User: The target is a type II toxin-antitoxin system PemK/MazF family toxin from Lactobacillales.

Target sequence: MTRDVREHSIMIANLAYDEGREFGSKTRPAFVLKYDNEIISYYNITSQFSSKSDYYQSKYFEIKDWAYSGLNKPSWIDTFKIRQVEEEYVVINFVGYLSSQDEARFIDFLTGIK

Starting minibinder: MRKIKDFSRRDQRELAAKVARGNRGYGTDADLRSALRQIAKKDSAFDFLRYLRNTFPKALTLSAVIDILILIQRLLE

Predicted starting complex, target first:
Amino acid sequence: MTRDVREHSIMIANLAYDEGREFGSKTRPAFVLKYDNEIISYYNITSQFSSKSDYYQSKYFEIKDWAYSGLNKPSWIDTFKIRQVEEEYVVINFVGYLSSQDEARFIDFLTGIK
Amino acid sequence: MRKIKDFSRRDQRELAAKVARGNRGYGTDADLRSALRQIAKKDSAFDFLRYLRNTFPKALTLSAVIDILILIQRLLE
Repeated sequence: MTRDVREHSIMIANLAYDEGREFGSKTRPAFVLKYDNEIISYYNITSQFSSKSDYYQSKYFEIKDWAYSGLNKPSWIDTFKIRQVEEEYVVINFVGYLSSQDEARFIDFLTGIK
Repeated sequence: MRKIKDFSRRDQRELAAKVARGNRGYGTDADLRSALRQIAKKDSAFDFLRYLRNTFPKALTLSAVIDILILIQRLLE
């Protein structure tokens, strides 16, 4: 089975509004975990690391090669919860991938090695 | 919150199969039995994945880790 090339990628997403209400939507980078049956599973990416408590910071993975990955500032992957959205509720743009070094570090992070 | 050790036997077996596939792409009976024993002892996904990484470091690709995490989160819902 061929893996979708958008998996394990970084995207910019304009996520849908709250149910039944229109606010300005938030454009946000995300790390795509899986792209399956019009469902996108992802982690949020944020640049707002220092304002979080120690517990939440422990769930944030630092992307060291953020410029290689197509990001324009230091960024973290928020691994607190895997999020899901139907493809039809977002406008997405592909940005890049983690560097090989960041990918190896991410595996270690997700498995508790470091 | 439900613990990994409290999953049904069917769900534990599915999780163990994903471990076995990620562990070299082969999936041996010994790998499956090892994963089932560890699933029965673990409270959290973090502890279970740490065990897998320490035990099968070459087999646990990012894709395998992600598949396992997605399945665990779904089963905890």

Every structure and binding outcome here is a prediction from modeling, not a measurement.

What do S63V and Q73V in binder helix 4 do?

Expert: Together they are computed to be strongly unfavorable. S63 only grazes target H8, but Q73 rests against target I82 and hydrogen-bonds to its backbone, a bond valine's side chain cannot make. That may matter, though the candidate cannot be placed reliably.

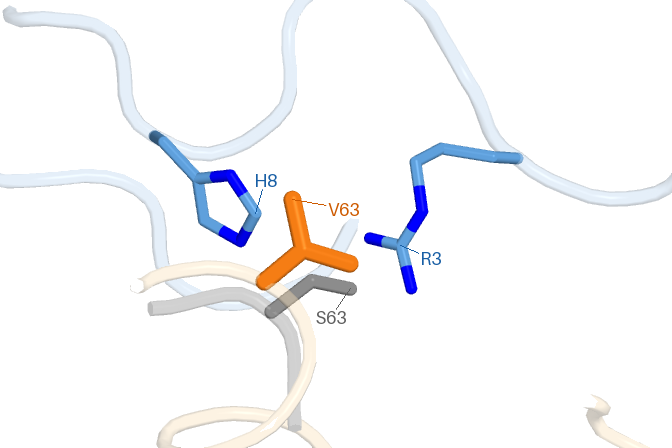
S63V near target R3 and H8, with the old side chain gray, the new one orange and target residues blue. Throughout, dashed lines are the polar contacts of just the one model drawn; the discussion ignores those that don't recur across predictions.

User: What about L62I and I70S in the same helix?

Expert: They are expected to hurt badly. L62 lies against target H8, E103, F106 and I107, and I70 against target K34 and I82. The new pose is uncertain, but altered branching and a small polar serine could each spoil this packing.

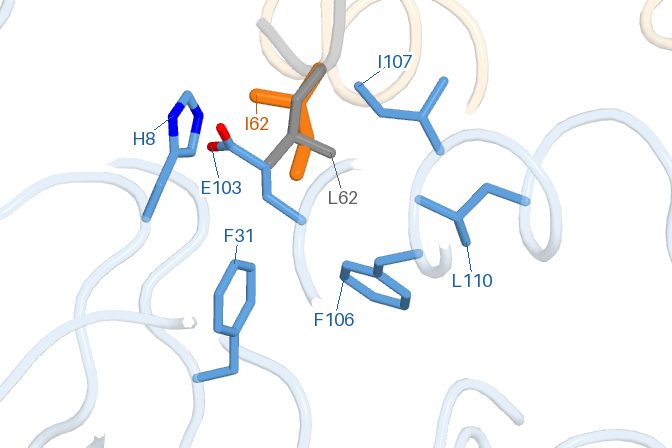
L62I amid target H8, F31, E103, F106, I107 and L110.

User: And R53T in helix 3, with Q73G?

Expert: The predicted effect is strongly negative. Threonine cannot reproduce R53's salt bridge to target D108, and glycine has no side chain to reach target I82. Either loss could contribute; no dependable pose emerges.

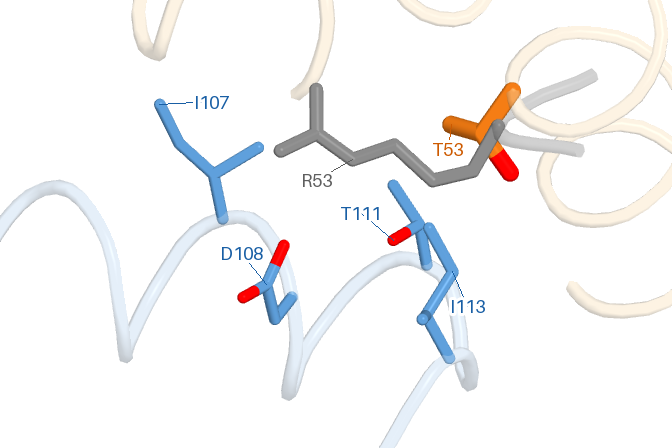
R53T beside target I107, D108, T111 and I113.

User: How do F46E and L49M in helix 3 fare?

Expert: This pair is computed to be favorable and becomes the running best. Position 46 trades contact with target G112 for a salt bridge to target K59, while M49 meets target T111 as leucine does. Charge pairing may explain the gain, but neither mutation is isolated.

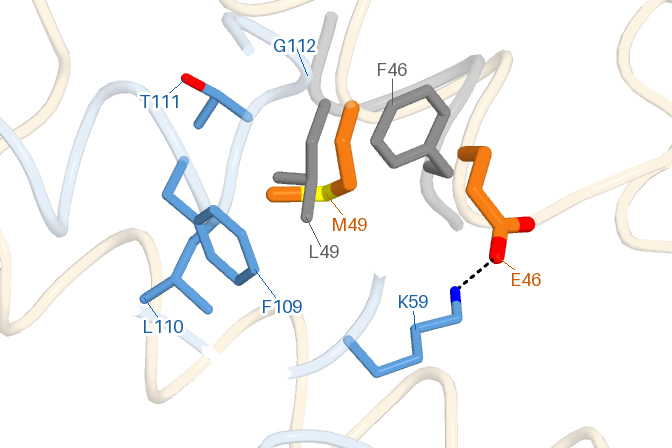
F46E and L49M with target K59, T111 and G112.

User: From there, what follows from E46L and D67L?

Expert: They are expected to hurt greatly. Leucine cannot form the salt bridges from binder E46 to target K59 or from binder D67, in helix 4, to target K34. Leaving those lysines unpaired plausibly costs the candidate, whose placement is unreliable.

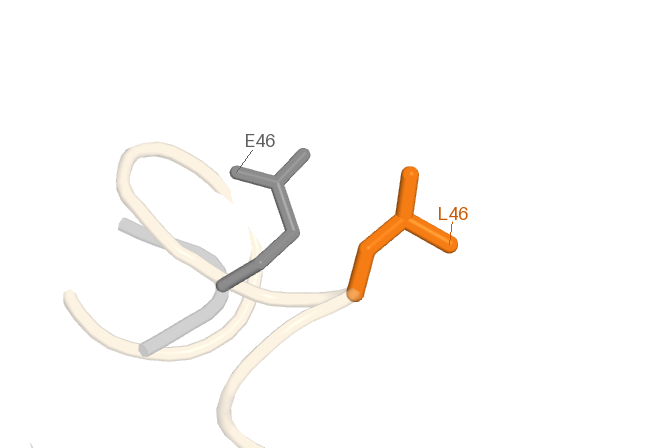
E46L, with the old binder overlaid on the new pose and no target residue close enough to draw.

User: What about L62G alone?

Expert: Its predicted effect is negative. Leucine nestles against target H8, E103 and I107, whereas glycine only skims the latter two, and the binder sits differently. This suggests that nonpolar bulk here helps seat helix 4.

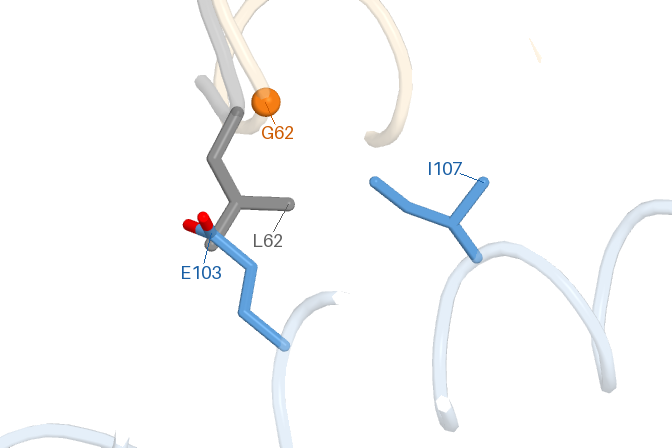
L62G near target E103 and I107, with the old binder overlaid on the new pose.

User: And S63W?

Expert: It is computed to be unfavorable. Serine hardly reaches target R3 and H8, while tryptophan presses against both and target E7. The added contact does not explain the decline, though a large ring may suit this polar patch poorly.

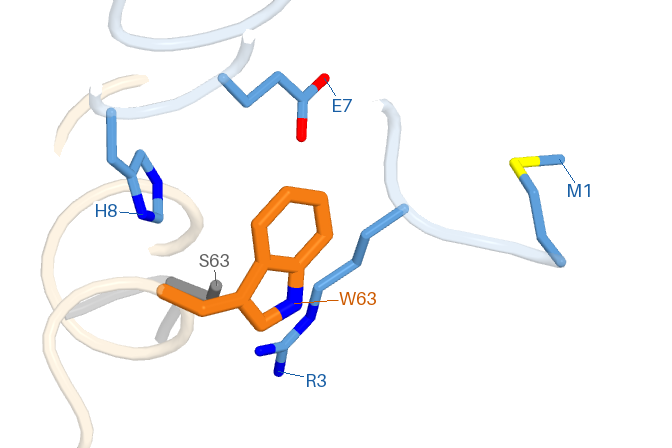
S63W beside target M1, R3, E7 and H8.

User: What do the loop mutations F7L and S44T do?

Expert: They are expected to help, and both join the running best. Neither position contacts the target consistently before or after, so the contacts offer no explanation.

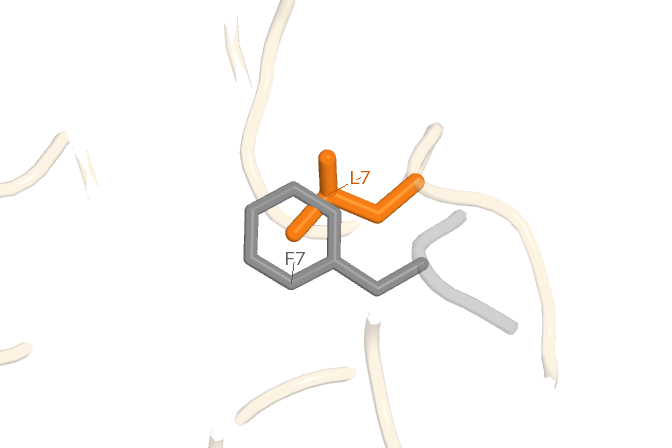
F7L, with no target residue near enough to show.

User: How about D67Y with Q73L?

Expert: That candidate is computed to be highly unfavorable. It removes the charge that pairs with target K34 and the amide that bonds to the backbone of target I82. Losing these polar links is a likely cause, though there is no trustworthy pose to inspect.

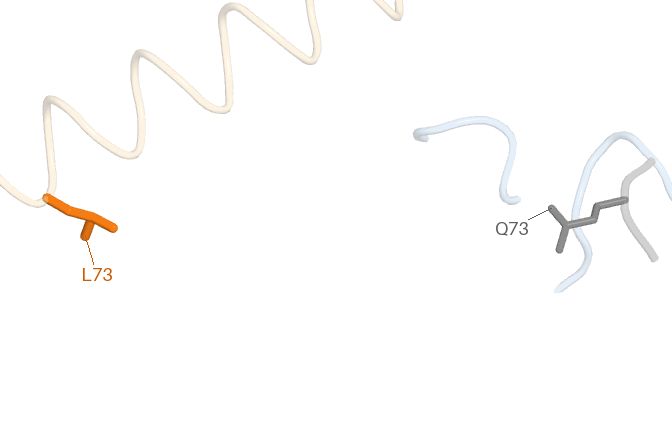
Q73L, with the old binder superimposed on the new pose and no target residue within drawing range.

User: And L60M, in the loop before helix 4?

Expert: The predicted effect is positive, making this the running best. Leucine brushes target I107 and T111, and methionine only I107. Elsewhere, binder R50 gains a backbone-to-backbone hydrogen bond with target T111, also seen in the starting design, so the benefit may be indirect.

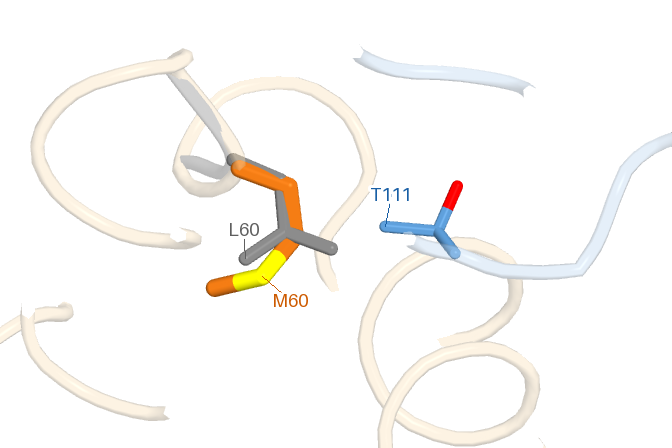
L60M near target T111.

User: What happens with M49R?

Expert: It is expected to hurt severely. Methionine's packing against target T111 gives way to a positive charge near target K59. Binder E46 loses its contact, now with target G112, and binder R50 loses hydrogen bonds to the backbones of target T111 and G112. Repulsion may be unsettling this stretch of helix 3.

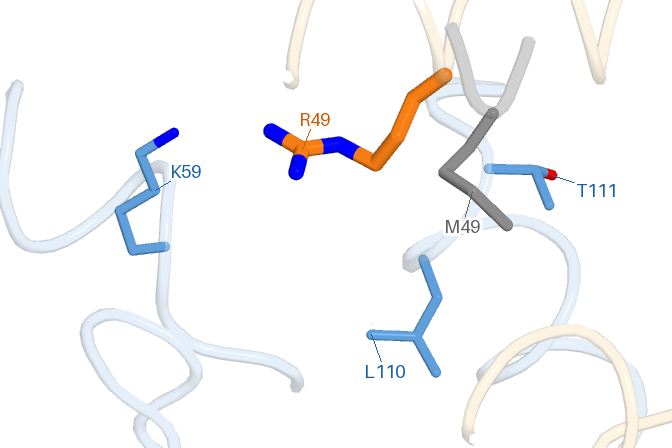
M49R with target K59, L110 and T111.

User: What about L62Y and V65Y in helix 4?

Expert: Their predicted effect is sharply negative. Y62 keeps leucine's partners, but position 65 shifts from target L110 and T111 to I107. Binder E46 and R50 also lose their links to target G112. The rings may be too bulky, though the blame cannot be divided between them.

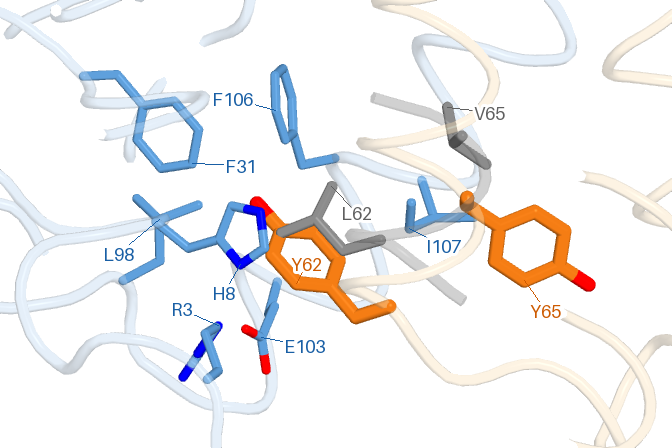
L62Y and V65Y among target H8, F31, E103, F106 and I107.

User: And M49F with N54R, both in helix 3?

Expert: These are computed to be unfavorable. F49 still meets target T111, while position 54 loses its faint contact with target I113. Binder R53 gains hydrogen bonds to target T111 but loses its salt bridge to target D108, and binder R50 loses its bonds to the target backbone. That appears to be a poor exchange.

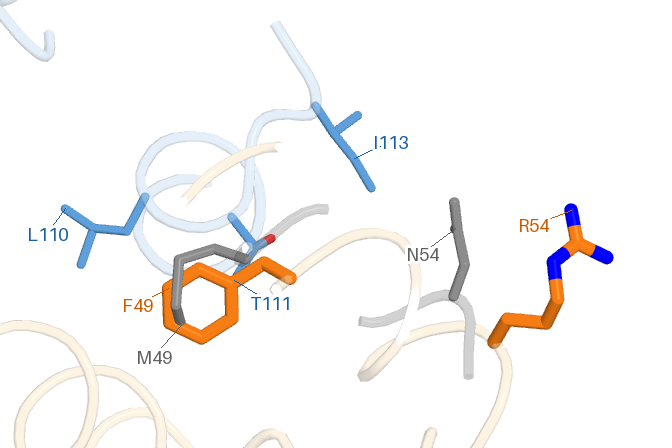
M49F and N54R beside target L110, T111 and I113.

User: How do L69I and I70V in helix 4 compare?

Expert: They are expected to hurt a great deal. Position 69 retains target L110, while position 70 keeps target K34 but loses I82. Binder I66 picks up target F31, yet binder L62 loses target H8, and R50's bonds to the target backbone disappear. Even modest changes of shape seem to spread across this interface.

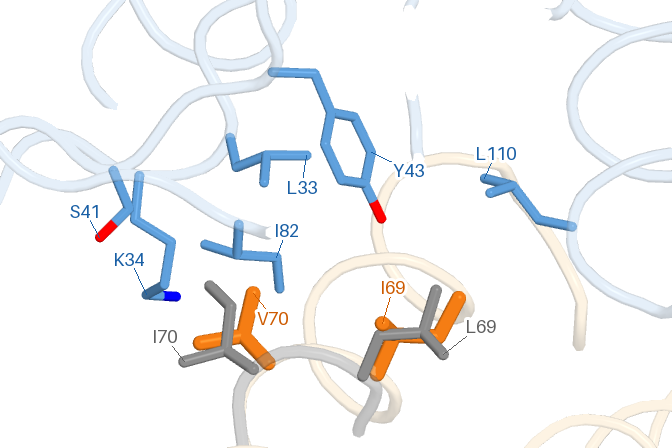
L69I and I70V with target L33, K34, I82 and L110.

User: What of G27I in a loop and A35V in helix 2?

Expert: The pair is computed to be favorable and is carried into the running best. Neither site has a lasting target contact in either version. An effect on the binder's own fold is possible, but the contacts leave the gain unexplained.

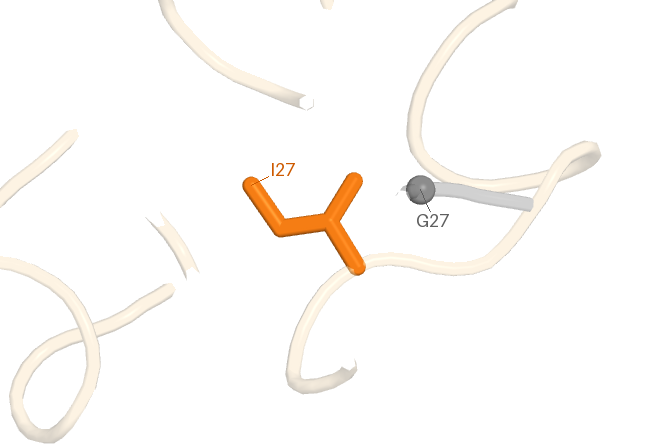
G27I, with the old binder overlaid on the new pose and no target residue near enough to draw.

User: And A20R in helix 1 with I66S in helix 4?

Expert: The predicted effect is roughly neutral, so the running best stands. Position 20 has no persistent target contact either way. Position 66 loses target H8 but keeps L33, while binder I70 gains target L33 and S41, perhaps compensating.

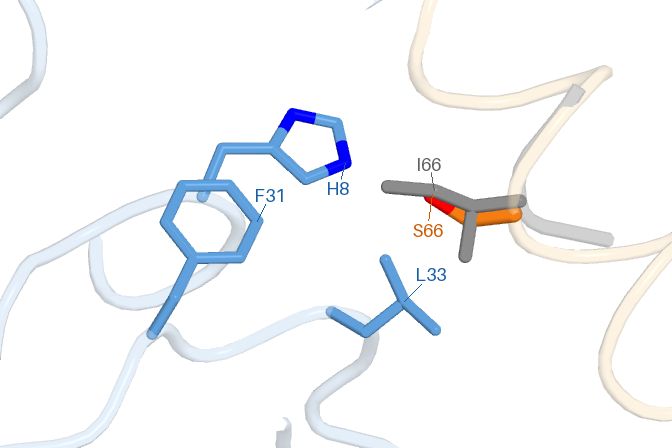
I66S near target H8, F31 and L33.

User: Which design is best overall, and what does this target want?

Expert: The best carries F7L, G27I, A35V, S44T, F46E, L49M and L60M. It is computed to be far more favorable than the start, with a confidently modeled interface.

Final sequence: MRKIKDLSRRDQRELAAKVARGNRGYITDADLRSVLRQIAKKDTAEDFMRYLRNTFPKAMTLSAVIDILILIQRLLE

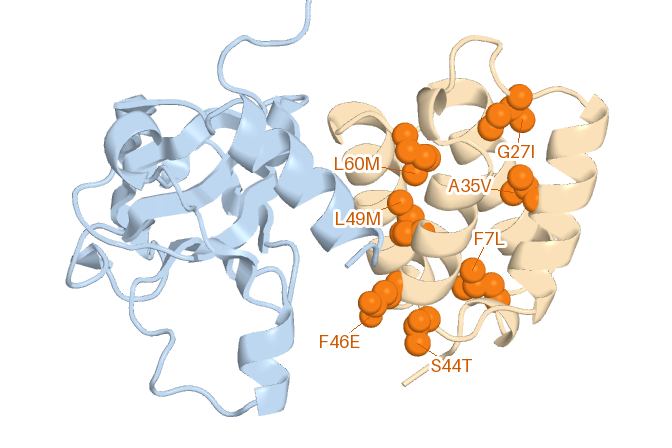
The final complex, with the target pale blue, the binder pale orange and side chains that differ from the start as orange spheres.

The predictions favor an interface built on binder helices 3 and 4. Helix 4 supplies closely fitted aliphatic side chains: L62 against target H8, E103, F106 and I107, V65 and L69 against target L110, and I70 against target K34 and I82. Beside them, acidic D67 pairs with target K34, and the Q73 amide bonds to the backbone of target I82. Binder position 66 appears more tolerant.

On helix 3, they favor uncharged M49 against target T111, the R50 backbone bonded to that same residue, and positive R53 paired with target D108. Binder E46, favored together with M49, finally rests against target G112.

They disfavor arginine at binder position 49, glycine at 62 and tryptophan at 63. Paired mutations also argue, less specifically, against removing the polar links or reshaping the aliphatic contacts at 62, 65, 69 and 70.